Client: The target is a glutaredoxin domain-containing protein from candidate-phyla bacteria: MSKITIYSTATCGYCKMLKSYLQSKDIDYDEKHADQDQKLAEELYEKSGQLGVPFTIIEKEDGTVEKVLGFDRNKINSVLGIA

The starting nanobody, numbered sequentially, is: QVQLVESGGGLVQAGGTLKLSCAASGSISSFEYVAWYRQAPGKQRELVASIFRSGVTFYADSVKGRFTISKDNAENTLYLRMNSLKPEDTAVYYCKAFYNRDLREADYWGQGTQVTVSS

Predicted structure:
Amino acid sequence: MSKITIYSTATCGYCKMLKSYLQSKDIDYDEKHADQDQKLAEELYEKSGQLGVPFTIIEKEDGTVEKVLGFDRNKINSVLGIA
Amino acid sequence: QVQLVESGGGLVQAGGTLKLSCAASGSISSFEYVAWYRQAPGKQRELVASIFRSGVTFYADSVKGRFTISKDNAENTLYLRMNSLKPEDTAVYYCKAFYNRDLREADYWGQGTQVTVSS
């Protein structure tokens, strides 16, 4: 099963939309609040090269890692196999 | 629209100190984060330091322990105090503010201020 991690901040509107979308598809995810922990901000920068959110990491069962910046529904659907 | 204006750059000898300011024309407290970037000749613009609305800070490894970012919400001003300056810190320093609220995202950039560190 895929492991999904979303980096977010408290006031990020597109983060709320992404979470609502995944919840509507009954898809579980972990959330990392980059605005509440300097280590998480460092992790976000290290993995994405920038500090914008949402930023989503999808680790598939085959070991493939996909990275999605922003609420890119088409890419999320493609990576997760959602019709 | 938010205007950002940097000041405080100049020529300084290695080991010296400078304090950069970035005055914002609007409320700085509304931005998801504010940050300092720099661009040296022939290099890409790079993140130096940032501070989130929450107060959480981030520093690039190259400046940790030497630079301090801060902001004053009442004065709508972002600061960068630069200690122990090195010739490799020579660059144009840019202020950035990132807005991410109410399904709106926007980047605002200043025009930059030159910092030159001589050996």

Consultant: Every structure and outcome here is computed, and none is measured.

Client: Does binding survive R101L/L103S intact? In the binder's CDR3, Arg101 grazes target Thr11, while Leu103 rests against target Gly13, Tyr14 and Met17.

Consultant: No, it is predicted to weaken. The pose shifts and Leu101 reaches target Gly52 and Val53, but Ser103 finds no lasting partner. Losing leucine's hydrophobic packing may outweigh that gain.

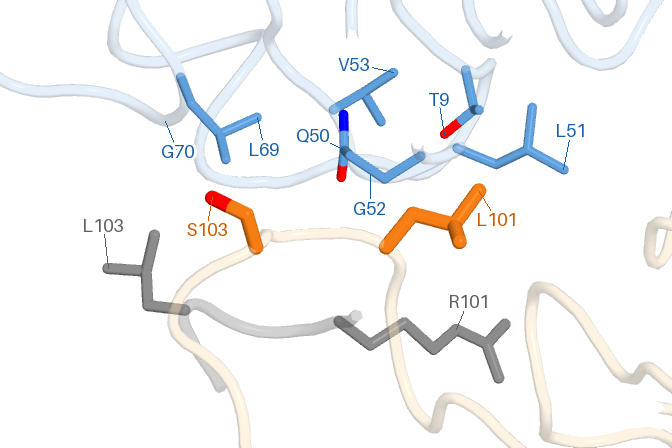
R101L/L103S near target Gly52 and Val53, with the old binder overlaid on the new pose, old side chains gray, new ones orange and target residues blue. In every panel, a dashed line is a polar contact in that particular model; the discussion ignores those that don't recur across predictions.

Client: Which way does binding move with T57I/F98Q/N100D/R104E? Binder Asn100 touches target Cys12 and hydrogen-bonds to the Val53 backbone; the others contribute little contact.

Consultant: Downward, in the prediction. Asp100 bonds to the target's Gly13 backbone instead, and the pose shifts. Binder Leu103 loses its backbone bond to target Tyr14, suggesting a less well seated loop.

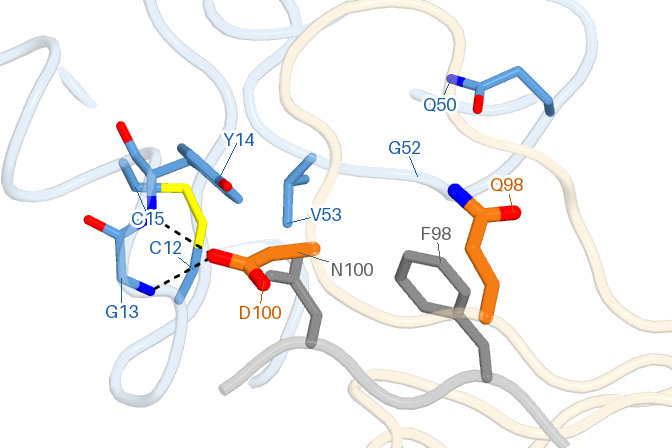
N100D/F98Q near target Cys12, Gly13, Gln50 and Gly52.

Client: What happens to affinity with R53F/R101K? Both binder arginines only brush target Thr11.

Consultant: Predicted affinity falls. Phe53 packs against target Thr11, but binder Glu32 loses its hydrogen bond to that residue, possibly a poor exchange.

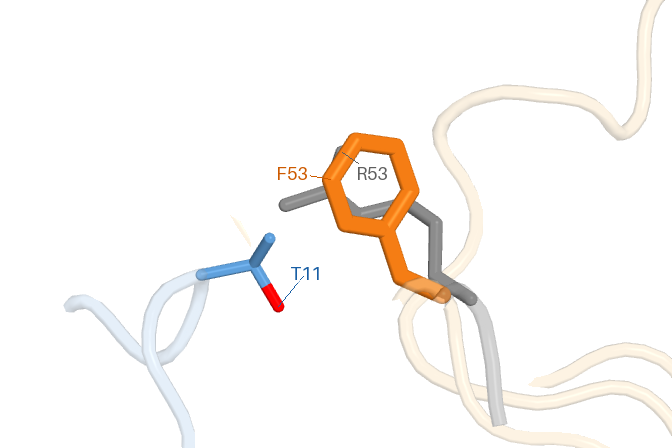
R53F beside target Thr11.

Client: Does V56F/F58Y tend to improve or spoil binding? In CDR2, Val56 meets target Asp35, Gln36 and Gln38, and Phe58 meets target Glu42 and Tyr45.

Consultant: It is predicted to improve it, and becomes the baseline. In a shifted pose, Phe56 adds target Asp37, while Tyr58 lies against target Gln38, Ala41 and Glu42. Binder Ser54 hydrogen-bonds to target Asp35. Broader coverage of this polar patch may help, though neither substitution is isolated.

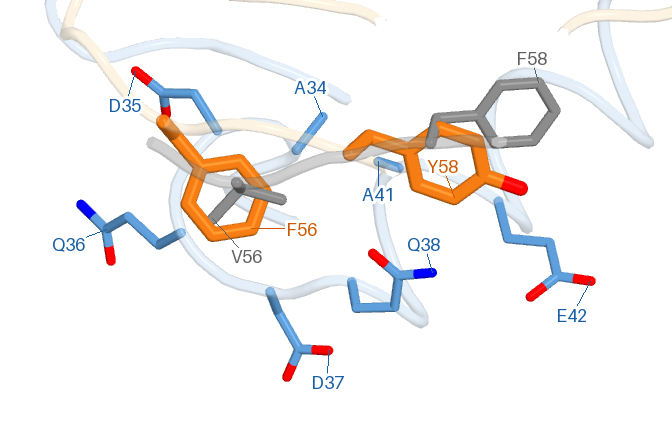
V56F/F58Y along target Asp35 to Gln38, Ala41 and Glu42.

Client: Is binding gained or reduced with Y33A/F56L/Y58F/Y59S? Besides replacing both new rings, it changes Tyr33, which packs and hydrogen-bonds with target Leu51, and Tyr59, whose backbone bonds to target Gln38.

Consultant: Greatly reduced, by prediction. Leu56 keeps the same partners and Phe58 trades target Gln38 for Tyr45, but Ala33 and Ser59 disengage. Uncovering the target's hydrophobic Leu51 is one plausible cost.

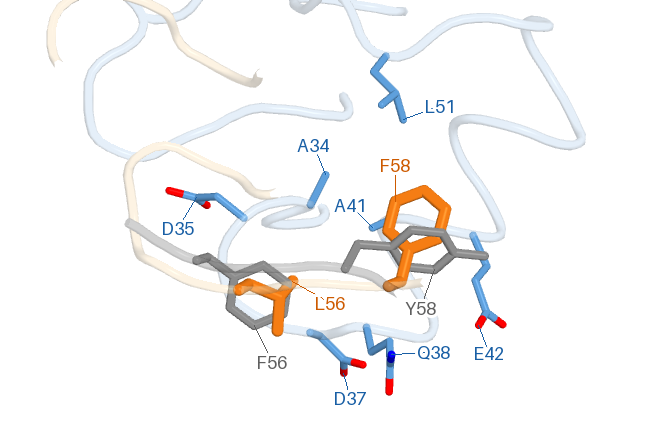
F56L/Y58F near target Asp35, Gln38 and Glu42.

Client: Does binding survive F52Y/F56L/R101K/D102Q intact? Phe52 contacts target Thr9, Asp35, Ala41 and Leu51, and Phe56 covers target Asp35 to Gln38. Arg101 grazes target Tyr14, which bonds to the binder's Asp102 backbone.

Consultant: No, modelled binding weakens, although Gln102 reaches target Phe71. Tyr52 bonds to the target's Leu51 backbone but loses packing with Ala41 and Leu51, so its hydroxyl may suit this nonpolar spot poorly.

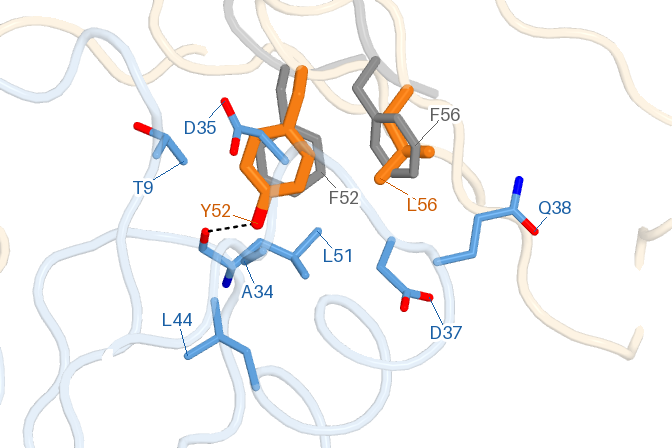
F52Y/F56L near target Thr9, Asp35 and Leu51.

Client: In which direction does N100D/E105T move binding? Asn100 bonds to the target's Val53 backbone, and Glu105 skims target Gln50 and Leu69.

Consultant: Downward: predicted binding deteriorates. Asp100 rests against target Tyr14, and Thr105 has no stable contact. Aspartate lacks asparagine's hydrogen-bond donor, which may explain the lost bond, but either substitution could be responsible for the decline.

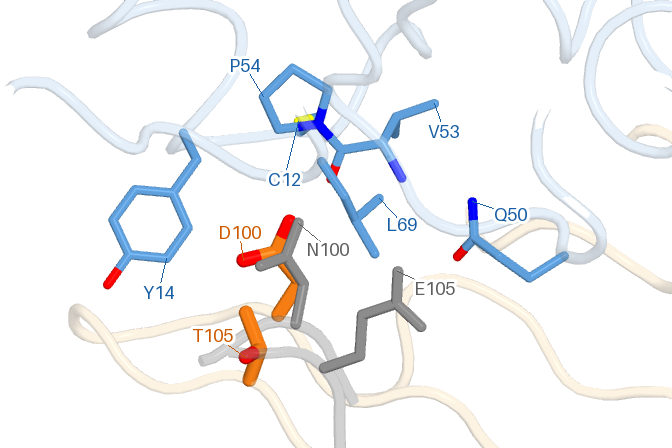
N100D/E105T near target Tyr14, Gln50 and Val53.

Client: What does E32L/Y33P/R53M/R101N do to affinity? Binder Glu32 and Arg53 engage target Thr11, Tyr33 holds target Leu51, and Arg101 grazes target Tyr14.

Consultant: Computed affinity falls sharply, and no reliable pose emerges. There are no contacts to interpret, though proline could distort CDR1 and leucine cannot replace glutamate's hydrogen bond.

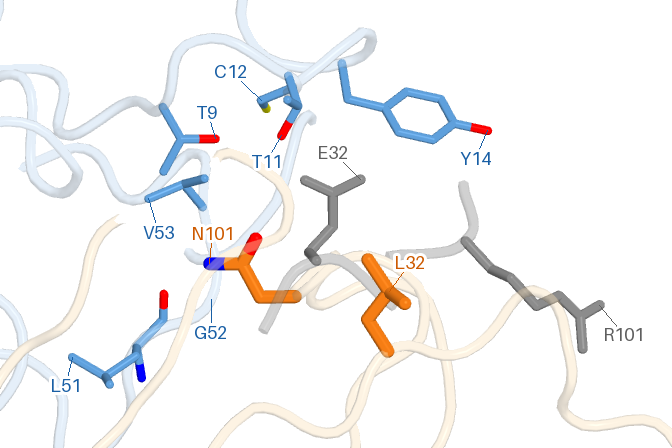
R101N/E32L overlaid on the earlier pose, near target Thr11 and Tyr14.

Client: Does F52E/R53N/T57M/E105A improve or spoil binding? Phe52 sits against target Ala41 and Leu51, and Arg53 against target Thr11; the other two make only glancing contact.

Consultant: It is predicted to spoil it badly, leaving the placement uncertain. Glutamate would put a negative charge in a partly hydrophobic site beside target Asp35, a likely mismatch.

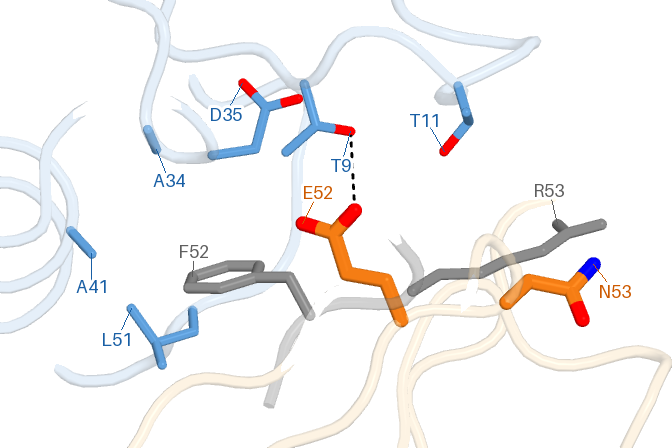
F52E/R53N with target Thr11, Asp35, Ala41 and Leu51.

Client: Is binding gained or reduced with Y59S/D102G? The old residues bond through their backbones to target Gln38 and Tyr14, respectively.

Consultant: Gained, in the prediction, and this becomes the baseline. Ser59 keeps its bond, and binder Thr57 adds another to target Gln38. Gly102 only brushes target Tyr14; its flexibility might relax CDR3, but the two effects cannot be separated.

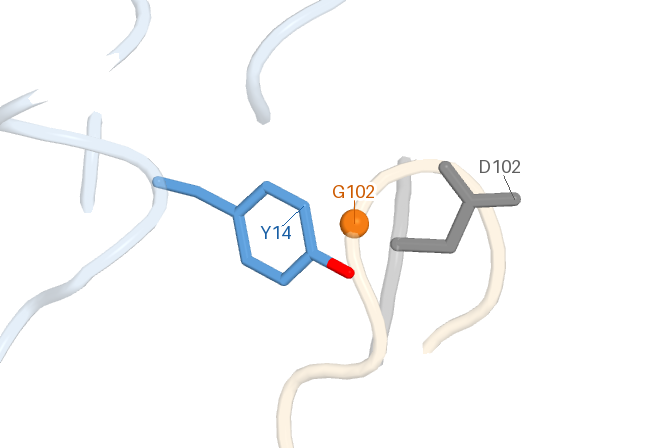
D102G beside target Tyr14.

Client: Does binding survive F31A/N100D/R101H/A106L intact? Binder Phe31 and Ala106 have no steady partners, Asn100 bonds to target Val53, and Arg101 grazes target Tyr14.

Consultant: Yes, and predicted binding improves, so all four join the baseline. His101 hydrogen-bonds to target Gln50 and nestles against Gly52, Val53, Leu69 and Gly70, while Asp100 meets target Tyr14. Histidine's compact polar ring plausibly helps, though it is not tested alone. N100D also appears in an earlier loss, so the accompanying substitutions matter.

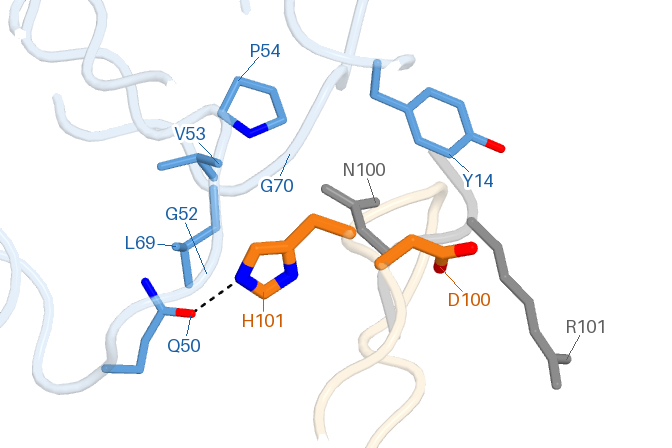
R101H/N100D near target Tyr14, Gln50 and Val53, with the old binder overlaid on the new pose.

Client: Which way does binding go with Y33W/F52M/F56P/Y58R? These four binder rings together cover target Leu51, Asp35 to Gln38, Ala41 and Glu42.

Consultant: Steeply downward, by prediction, with no dependable pose. Reshaping so much aromatic surface probably destroys the fit, but no single substitution can be blamed.

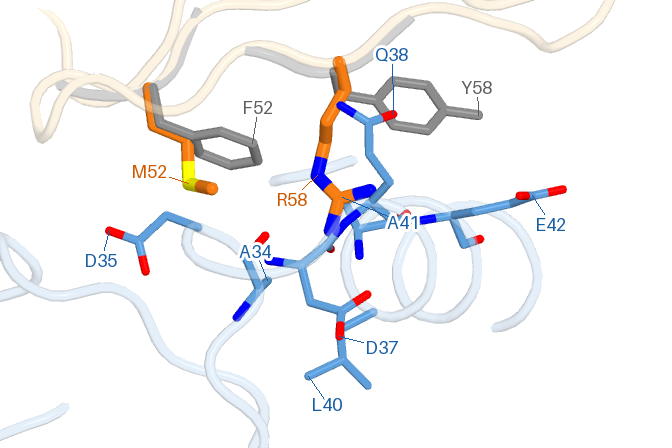
Y58R/F52M overlaid on the earlier pose, near target Asp35, Ala41 and Glu42.

Client: What happens to affinity with F52N/R53Y? Phe52 touches target Thr9, Asp35, Ala41 and Leu51, and Arg53 touches target Thr11.

Consultant: Expected affinity drops greatly, and the binder cannot be placed with confidence. Small, polar asparagine probably cannot replace the phenyl ring's packing, although Tyr53 may also contribute.

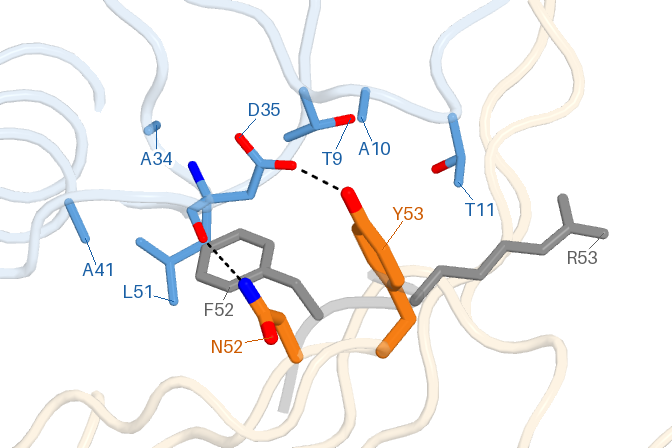
F52N/R53Y with target Thr9, Thr11, Ala41 and Leu51.

Client: Does F56Y/Y58E tend to help or spoil binding? Phe56 spans target Asp35 to Gln38, and Tyr58 meets target Gln38, Ala41 and Glu42.

Consultant: It severely spoils predicted binding, and no trustworthy pose remains. Glu58 removes a ring and may repel target Glu42; the effect of Tyr56's hydroxyl is unresolved.

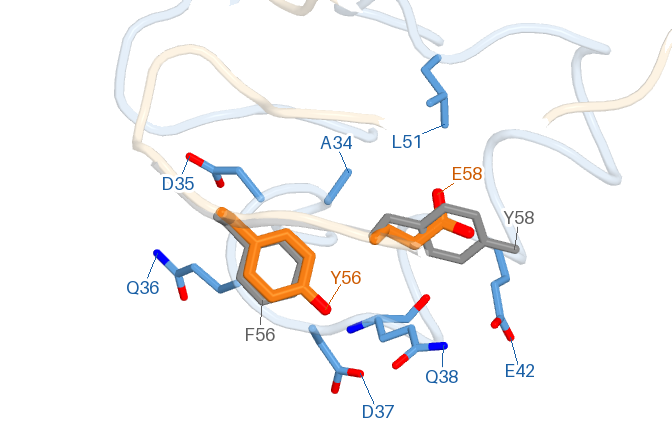
F56Y/Y58E with target Asp35, Gln38 and Glu42.

Client: Is binding gained or reduced with F98I/G102D? Phe98 leans on target Gly52, and Gly102 skims target Tyr14, Gly70 and Phe71.

Consultant: Much reduced, as modelled. Asp102 packs against target Tyr14, but Ile98 loses contact. Binder His101 gives up its bond to target Gln50 and its packing with Leu69 and Gly70, suggesting that nearby residues help position it.

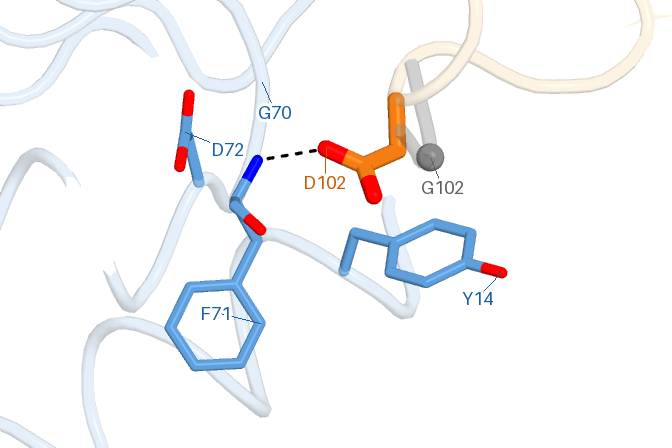
G102D near target Tyr14, Gly70 and Phe71.

Client: Does binding survive F56T/Y58F/S59Y/H101S intact? The first three positions all contact target Gln38, while His101 occupies the patch around target Gln50.

Consultant: No, it is predicted to weaken greatly. The pose shifts, Thr56 covers less of the target loop, Phe58 and Tyr59 leave target Gln38, and Ser101 merely grazes target Gly13. Eroding two patches together probably explains the large loss.

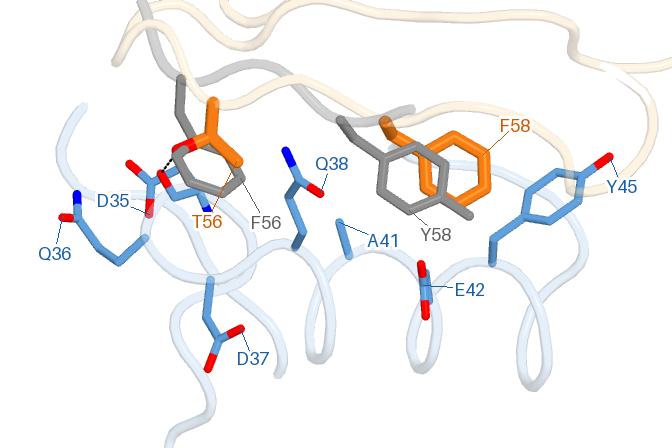
F56T/Y58F near target Asp35, Gln38, Glu42 and Tyr45.

Client: In which direction does F52M/F98H take binding? Phe52 contacts target Thr9, Asp35, Ala41 and Leu51, and Phe98 contacts target Gly52.

Consultant: Far downward, in the prediction. His98 still meets target Gly52, but Met52 reaches only target Ala34 and Asp35, and binder Ser54 loses its bond to the latter. A flexible hydrophobic chain may be a poor substitute for a flat ring.

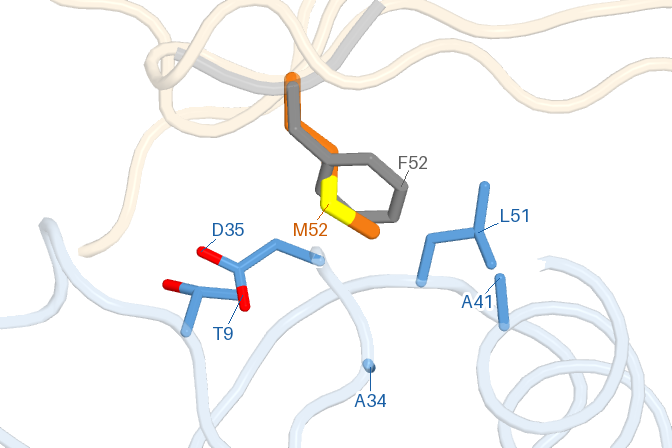
F52M near target Ala34, Asp35, Ala41 and Leu51.

Client: Which design is best overall?

Consultant: The one carrying F31A/V56F/F58Y/Y59S/N100D/R101H/D102G/A106L. It has a confidently modelled interface and is predicted to bind far better than the start: QVQLVESGGGLVQAGGTLKLSCAASGSISSAEYVAWYRQAPGKQRELVASIFRSGFTYSADSVKGRFTISKDNAENTLYLRMNSLKPEDTAVYYCKAFYDHGLRELDYWGQGTQVTVSS

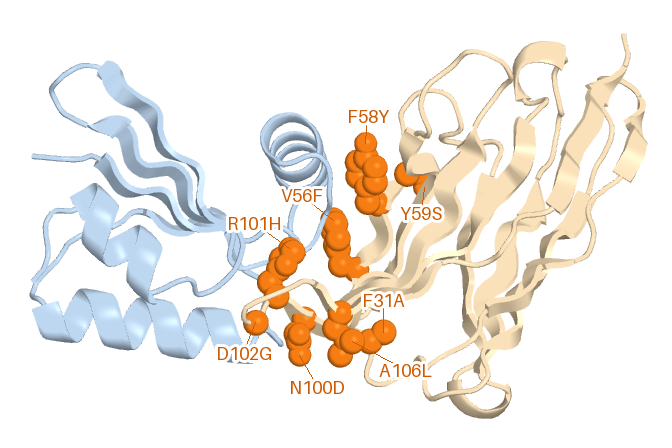
The final complex, with the target pale blue, the binder pale orange and side chains that differ from the start as orange spheres.

Client: What does this target want from a binder?

Consultant: The predictions favor an aromatic CDR2: Phe52 against target Ala41 and Leu51, Phe56 across target Asp35 to Gln38, and Tyr58 on the adjoining helix. Binder Tyr33 and Leu47 also cover target Leu51. Around this core, they favor hydrogen bonds from Glu32 to target Thr11, from Ser54 to target Asp35, and from the binder's Thr57 and Ser59 backbones to target Gln38. In CDR3, they favor the polar ring of His101 at target Gln50, accompanied by aromatic Phe98 and small Gly102.

They argue against replacing binder Phe52, since every variant doing so fares worse. They also discourage acidic residues at binder positions 52 and 58, prolines at 33 and 56, and shrinking the contacting rings. Because every trial combines substitutions, these individual preferences remain inferences.